Editing a minibinder against a DUF2470 domain-containing protein

The target was a DUF2470 domain-containing protein from Planctomycetales.

Target sequence: MDFHFKPLGKTCAATGRPLVPGSWCHCVVVERQGQQLRLDYAADAWQGPPDDAIGHWRVRVPLSKNPLAARVDPDALMRYFEQLSEEASPNQESQRYVSALLLLKLKRLRLDDVRTDDDGSVLLLEGLHGEGVFEVRNLDLPDADAAELQRQLKTQLAAEWS

Starting binder sequence: MKKLEKVLEELRKNPEKEIDITEYIEEYKDDYEKREEFLYKMIELYRENRFKSPRNLIFDINGEDYELRLYPPKRRRQ

Backbone model:
């Protein structure tokens, strides 16, 4: 009998409510009538594994597996990007760079040109809703640093106005 | 797979212990789907290997503690 991998579901198997991004979730594989089923339970609805469980583990519900519940609004991200240009902090320059990369992926900014100066390269990005051109220094971040900043940004946007 | 076989060997060698599998899952620390595929394969493999009682595997991802509880097959094929 071959197991068929099933991804995390969108709703709690006990209540039918959406699983909340960032929360703990209990995941169970059961065998019923010769079939493997995956059941995902919100932590507050968990009452222990079913009698027919064959595996059980816990996960954090991803913030952006499919970001419909924590959807990034391109216009809100654009305003955040513009706001970062007004602050003189090295940490915020990195967040501005990562925001620009996400806006490129979302097709909210377009790469017009790359220029070279004494400190490296600078990206010339055009706002597609008439915002004009923005200069963003290419920071060439290590993968680990870029991943951390992306995670922080996604967490902040998922919180939406804390 | 070679990592899965090593985990089974540790489960047999240490029958009453939780087995720390952090080193085997480290390469998947940023790949949620690959981590879950590994857990599914462990569930399947555990059932195929005649264990008699539930066991726990534990692991750490970025400072958070996780566990997988594995269950033996039920004796329902009488």
């Amino acid at each position: 009998m071959d197991f068929h991998f099933k991804p995390l579901g969108k709703t709690c198997a006990a209540t039918g409510r959406p699983l909340v991004p960032g929360s703990w979730c209990h995941c169970v594989v059961v065998e019923r009538q010769g079939q493997q089923l995956r059941l995902d339970y919100a932590a507050d609805a968990w009452q222990g594994p079913p009698d027919d469980a064959i595996g059980h583990w816990r996960v954090r519900v991803p913030l952006s597996k499919n970001p419909l519940a924590a959807r990034v609004d391109p216009d809100a991200l654009m305003r955040y990007f513009e706001q970062l240009s007004e602050e003189a902090s090295p940490n915020q320059e990195s967040q501005r760079y990562v925001s620009a990369l996400l806006l490129l992926k979302l097709k909210r900014l377009r790469l017009d040109d790359v220029r070279t100066d004494d400190d490296g390269s600078v990206l010339l990005l055009e706002g597609l809703h008439g915002e004009g051109v923005f200069e963003v220094r290419n920071l060439d971040l290590p993968d680990a640093d870029a991943a951390e900043l992306q995670r922080q940004l996604k967490t902040q946007l998922a919180a939406e106005w804390s | 797979m070679k990592k899965l076989e090593k985990v089974l060997e540790e489960l047999r060698k240490n029958p009453e212990k939780e087995i720390d599998i952090t080193e085997y899952i480290e390469e998947y620390k940023d790949d949620y789907e690959k981590r879950e595929e590994f857990l599914y394969k462990m569930i399947e493999l555990y059932r195929e290997n005649r264990f008699k009682s539930p066991r726990n595997l534990i692991f750490d991802i970025n400072g958070e503690d996780y566990e997988l509880r594995l269950y033996p097959p039920k004796r329902r094929r009488q």

Every structure and binding outcome here was computed, and none was measured.

The first round put histidine in place of Asn62, in a binder loop, and was predicted to improve binding. Neither side chain made steady contact with the target. Nearby, the binder's Tyr66 gained packing against target Arg58, and its Arg69 against target His56, so any benefit was presumably indirect. This became the working design.

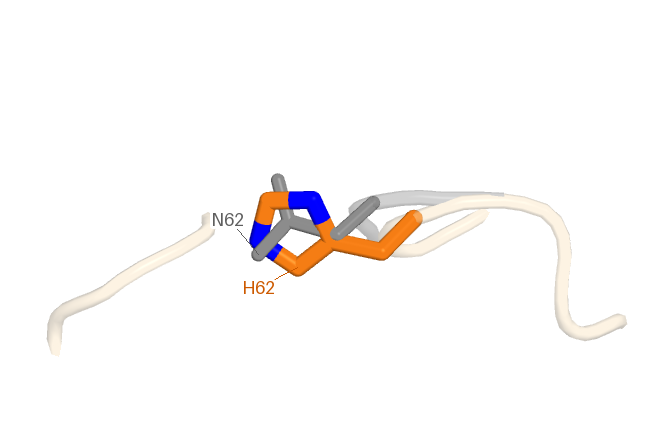
Histidine in place of binder Asn62, with no target residue near enough to draw; in the close-ups, old side chains are gray, new ones orange and target residues blue. The close-ups each come from a single predicted structure, whose polar contacts are dashed; the text goes by what most predictions agree on, which may be fewer bonds.

Round two combined methionine in place of Asp31, in a loop, with tyrosine in place of Glu64, on the binder's second strand. The pair was predicted to impair binding. Position 31 stayed clear of the target. Glu64 had packed against target Trp24 and formed a salt bridge with target Arg60, and tyrosine kept only the packing. The lost charge pair was the likelier cause, though neither edit was tried alone. Both were dropped.

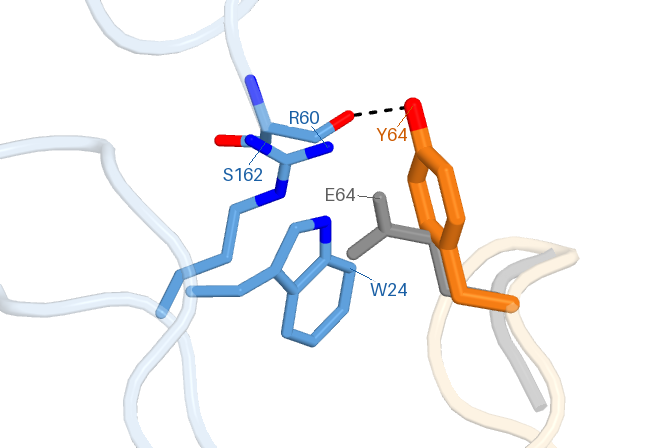
Tyrosine in place of binder Glu64, with target Trp24, Arg60 and Ser162.

Aspartate in place of Glu44, on the binder's third helix, and arginine in place of Tyr71, on its second strand, were together predicted to destabilize the complex severely. Asp44 still touched target Phe3 and added a hydrogen bond to target Gln36. Arg71 kept its backbone hydrogen bond and packing with target Ile54, but gave up the tyrosine's contacts with Ala53 and Gly55. A charged side chain probably suited this nonpolar patch poorly, although the aspartate may have contributed. The working design was unchanged.

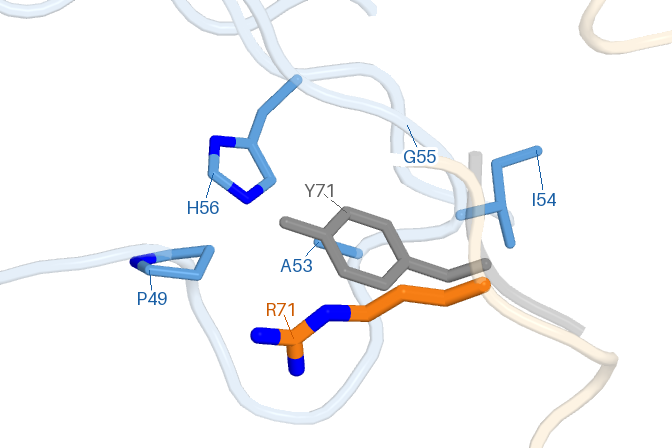
Arginine in place of binder Tyr71, with target Pro49, Ala53, Ile54, Gly55 and His56.

In round four, glutamine in place of Glu64 and leucine in place of Arg69, both on the second strand, were predicted to impair binding sharply. Leu69 preserved the backbone hydrogen bond and packing with target His56. Gln64 stayed against target Trp24 but could not form the salt bridge to Arg60, and the binder's Asp65 and Tyr66 lost their hold on target Arg58. This again suggested that the charge at 64 mattered, without clearing the leucine. Neither edit was kept.

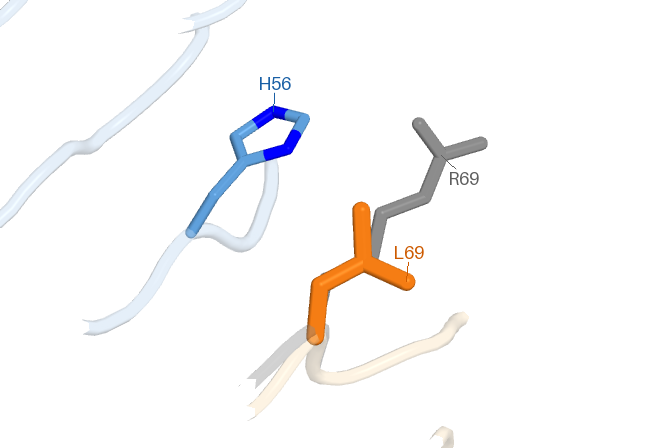
Leucine in place of binder Arg69, with target His56.

Aspartate in place of Glu33, on the third helix, left predicted binding essentially unchanged. Either acid only grazed target Phe5, so there was little to lose by shortening it. The binder's Tyr32 slipped off target Leu8 at no evident cost, and Glu33 was retained.

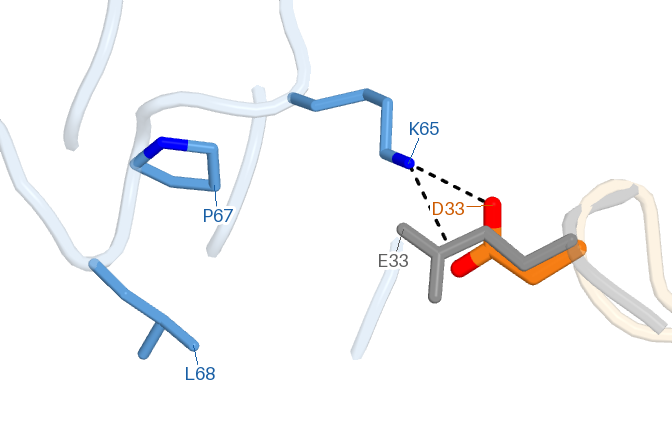
Aspartate in place of binder Glu33, with target Lys65, Pro67 and Leu68.

Round six brought asparagine in place of Arg69 and, in the binder's C-terminal loop, leucine in place of Arg76. These were predicted to stabilize the complex. Asn69 kept the backbone pairing with target His56 and traded packing on that residue for a further hydrogen bond. Position 76 had no steady contact before or after, but its neighbours engaged: Lys74 formed a salt bridge with target Asp51, and Arg77 hydrogen-bonded to the backbone of target Asp51 and Ala53. The credit could not be divided, and both edits entered the working design.

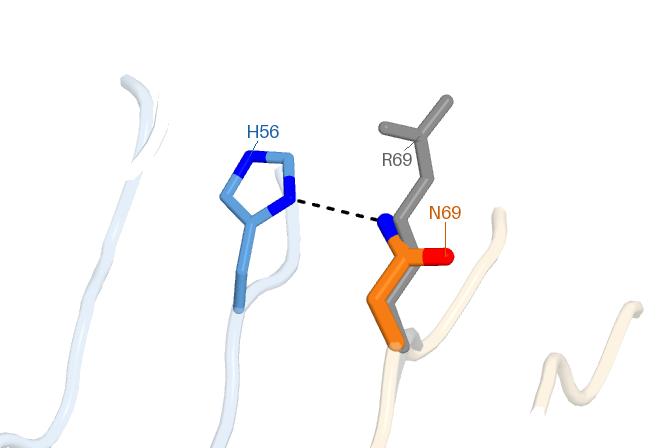
Asparagine in place of binder Arg69, with target His56.

With arginine in place of Lys74, in the same loop, the complex was predicted to be about as stable as before. The salt bridge to target Asp51 faded to a glancing contact, which suggested that it had contributed little. Lysine stayed.

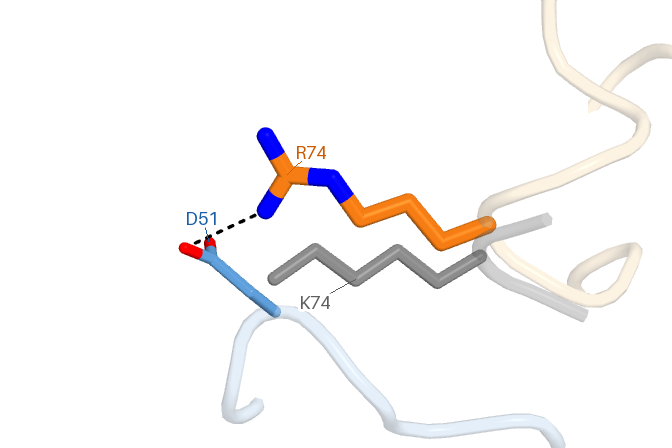
Arginine in place of binder Lys74, with target Asp51.

Round eight, glutamate in place of Asp31, made no appreciable difference to predicted binding. The edit preserved the charge at a loop position where neither residue steadily touched the target, and it was not carried forward.

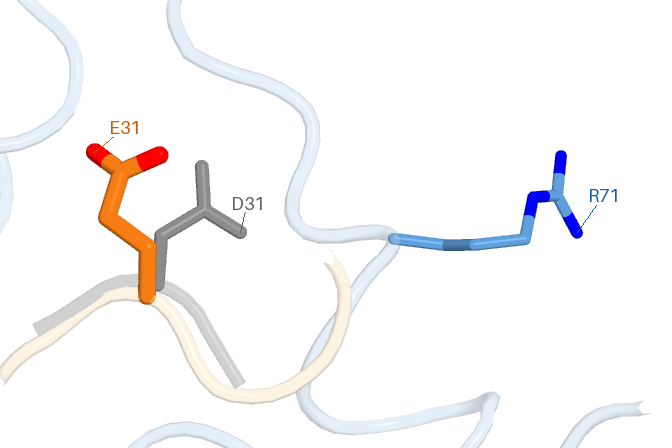
Glutamate in place of binder Asp31, with target Arg71.

Next came valine in place of Leu39, on the third helix, and isoleucine in place of Arg77, in the C-terminal loop. Predicted binding held level. The smaller valine still packed against target Trp57. Isoleucine could not make the arginine's hydrogen bonds to the target backbone, and the binder's Lys74 lost its salt bridge too, so the loop's polar contacts appeared dispensable. Both edits were set aside.

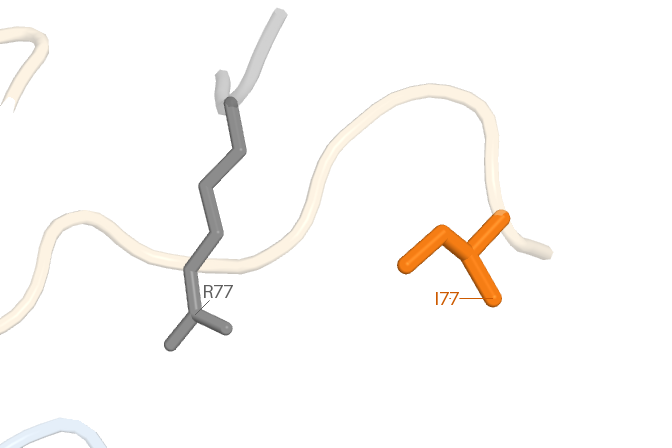
Isoleucine in place of binder Arg77, with no target residue near enough to draw.

Glutamine in place of Tyr40, in the middle of the third helix, was predicted to improve binding in round ten. The tyrosine had packed against target Phe3, Phe5, Lys6, Val29, Arg38 and Trp57 and hydrogen-bonded to the Lys6 backbone. Glutamine let go of Val29 and Arg38 but kept the rest, including the hydrogen bond. Target Phe3 exchanged the binder's Ile43 and Glu44 for its Glu37 and Lys41, while Glu44 bonded to target Gln36. The slimmer side chain may have let the target's N-terminal segment settle more comfortably against the helix. Gln40 joined the working design.

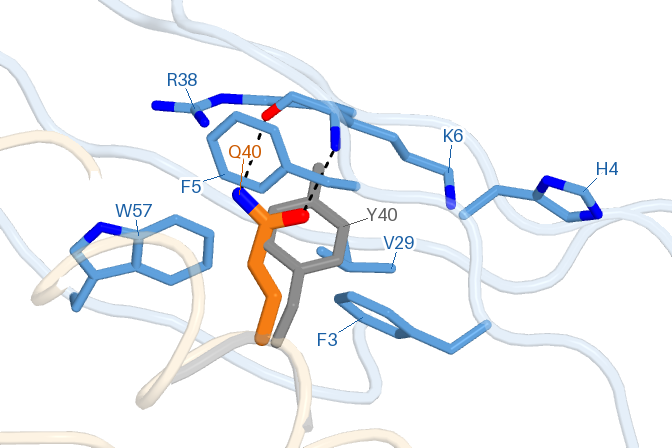
Glutamine in place of binder Tyr40, with target Phe3, Phe5, Lys6, Val29, Arg38 and Trp57.

Round eleven placed leucine in place of Glu36 and alanine in place of Glu37, on the same helix, and was predicted to destabilize the complex greatly. Glu36 had formed a salt bridge with target Arg38 and a hydrogen bond with Trp57, besides packing on Phe5 and Trp57. Leucine offered only packing, against target Pro7 and Trp57. Ala37 no longer reached target Phe3, and the binder's Gln40 lost target Phe5 and Lys6. Removing the polar anchor at 36 was a plausible cause, though its effect was not isolated. Both glutamates were retained.

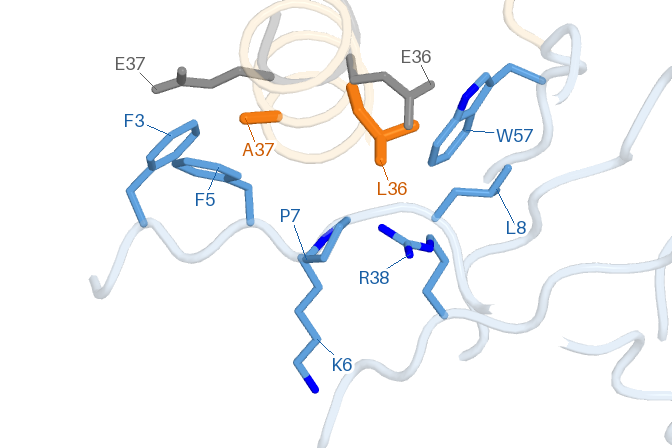
Leucine and alanine in place of binder Glu36 and Glu37, with target Phe3, Phe5, Pro7, Arg38 and Trp57.

Valine in place of Tyr66, on the second strand, was predicted neither to improve nor to impair binding. The tyrosine had rested against target Trp24, whereas valine merely brushed Trp24 and Arg58. A large ring was apparently optional here, but the working design kept it.

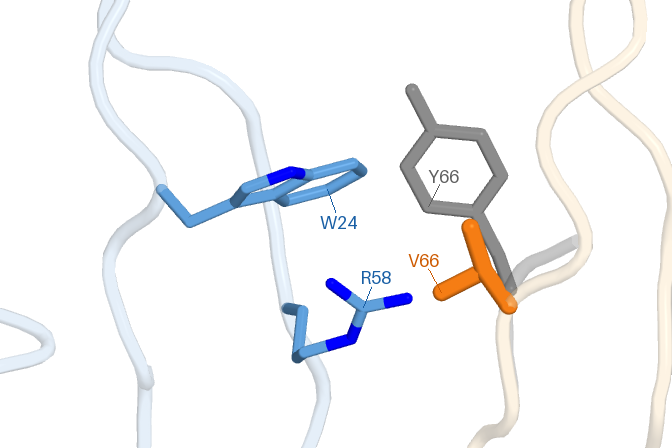
Valine in place of binder Tyr66, with target Trp24 and Arg58.

For methionine in place of Tyr71, the prediction was a complex of similar stability. Methionine held the backbone hydrogen bond to target Ile54 and covered Ala53, Ile54 and Gly55, exchanging Pro49 for His56. Set beside the arginine of round three, this suggested that the site needed nonpolar coverage more than aromaticity. The edit was not adopted.

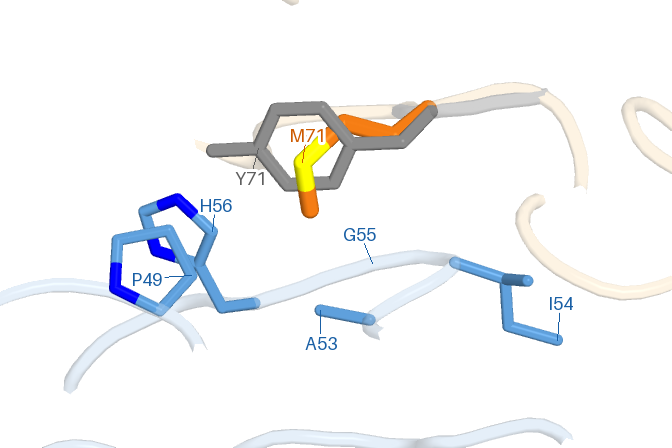
Methionine in place of binder Tyr71, with target Pro49, Ala53, Ile54, Gly55 and His56.

Round fourteen paired phenylalanine in place of Tyr32 with valine in place of Glu44, both on the third helix, and was predicted to stabilize the complex. Phe32 kept the tyrosine's packing on target Val59 and Pro62 and added Leu8. Val44 gave up the hydrogen bond to target Gln36 and packed against target Met1 and Phe3. The binder's Ile43 and Arg47 also gained contact with target Val29 and Ile54, respectively. Both edits set a less polar side chain against hydrophobic residues, so either could have helped, and both were carried forward.

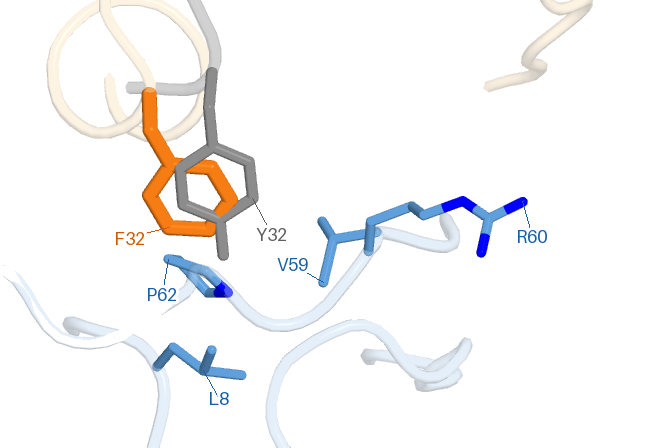
Phenylalanine in place of binder Tyr32, with target Leu8, Val59, Arg60 and Pro62.

Valine in place of Leu45, on the third helix, and tyrosine in place of Pro73, in the C-terminal loop, were jointly predicted to impair binding. Leu45 had packed against target Met1, and Pro73 had lightly touched target Glu31 and Ile54. Neither replacement made steady contact. The binder's Lys41 and its own Met1 also lost target Met1, and its Lys74 lost the salt bridge. Weaker packing around the target's N-terminus or a loop loosened by removing proline could have been responsible. The edits were discarded.

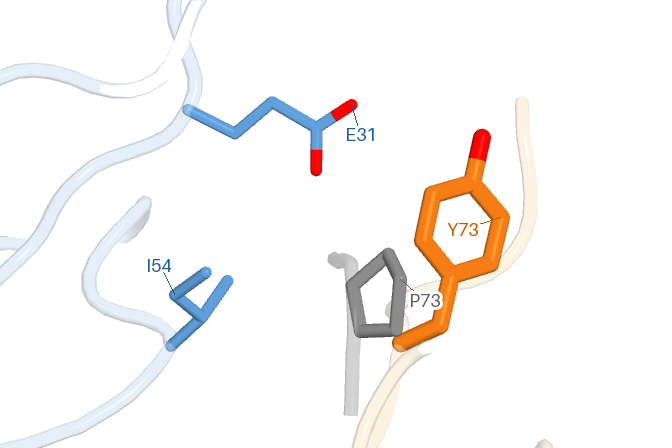
Tyrosine in place of binder Pro73, with target Glu31 and Ile54.

In round sixteen, phenylalanine in place of Lys41, on the third helix, was predicted to impair binding severely. Lysine had lain against target Met1 and Phe3. The ring touched only Phe3, and the two chains' Met1 residues parted. These modest contact changes did not readily explain so large an effect. Lys41 remained.

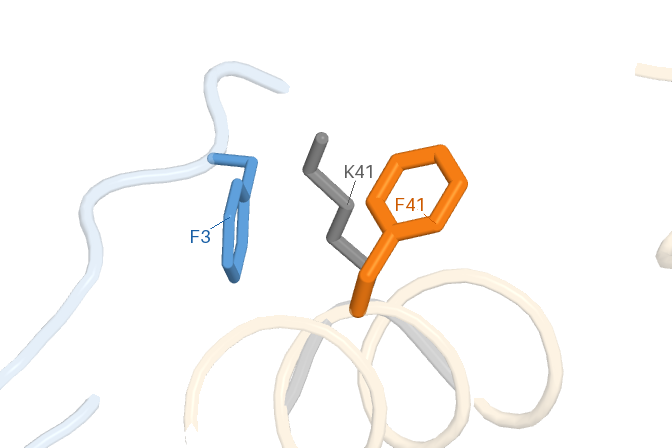
Phenylalanine in place of binder Lys41, with target Phe3.

Methionine in place of Lys41, with arginine in place of Asp65 on the second strand, left the predicted stability about where it was. Position 65 only skimmed target Arg58, whichever charge it carried. Met41 kept target Phe3 and lost target Met1, just as phenylalanine had. Unless Arg65 was compensating, the ring's trouble therefore probably lay in its bulk or rigidity more than in the lost contact or charge. Neither edit was kept.

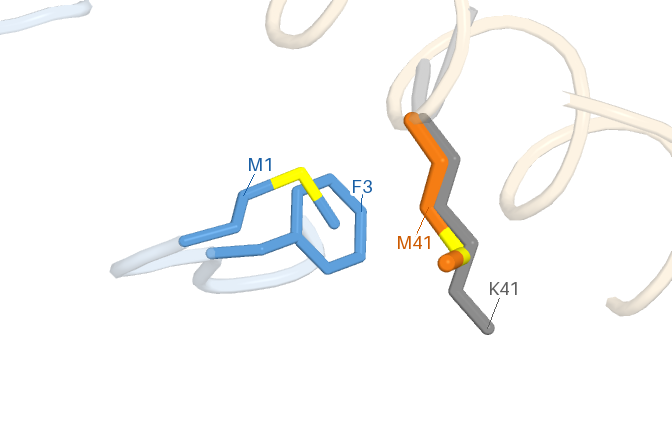
Methionine in place of binder Lys41, with target Met1 and Phe3.

The best design overall was the working design from round fourteen, carrying Phe32, Gln40, Val44, His62, Asn69 and Leu76. It was predicted to bind far better than the starting design, with a confidently modelled interface.

Final binder sequence: MKKLEKVLEELRKNPEKEIDITEYIEEYKDDFEKREEFLQKMIVLYRENRFKSPRNLIFDIHGEDYELNLYPPKRLRQ

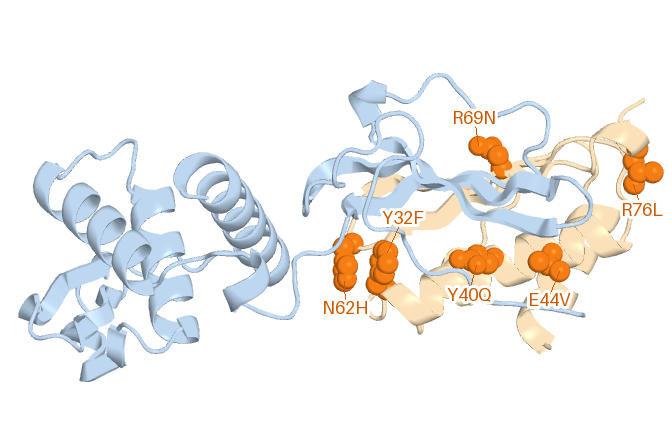
The final complex, with the target pale blue, the binder pale orange and the side chains that differ from the start as orange spheres.

Against this target, the predictions favored a helix covering the target's Trp57 and N-terminal segment, beside a strand whose backbone paired with target Ile54 and His56. On the helix, they favored phenylalanine at 32, aliphatic residues at 39 and 43 to 45, glutamine at 40 to bond to the target's Lys6 backbone, and a flexible side chain at 41. The strand did best with asparagine at 69 and a large, uncharged, mostly nonpolar residue at 71. Glutamates at 36 and 64, facing target Arg38 and Arg60, appeared worth keeping, as did the binder's Glu37 and Pro73, though all were changed only in paired edits. Binder positions 33, 65, 66, 74 and 77 tolerated the substitutions tried. The predictions argued most directly against phenylalanine at 41 and, less cleanly, against arginine at 71 or neutralizing the acids at 36 and 64.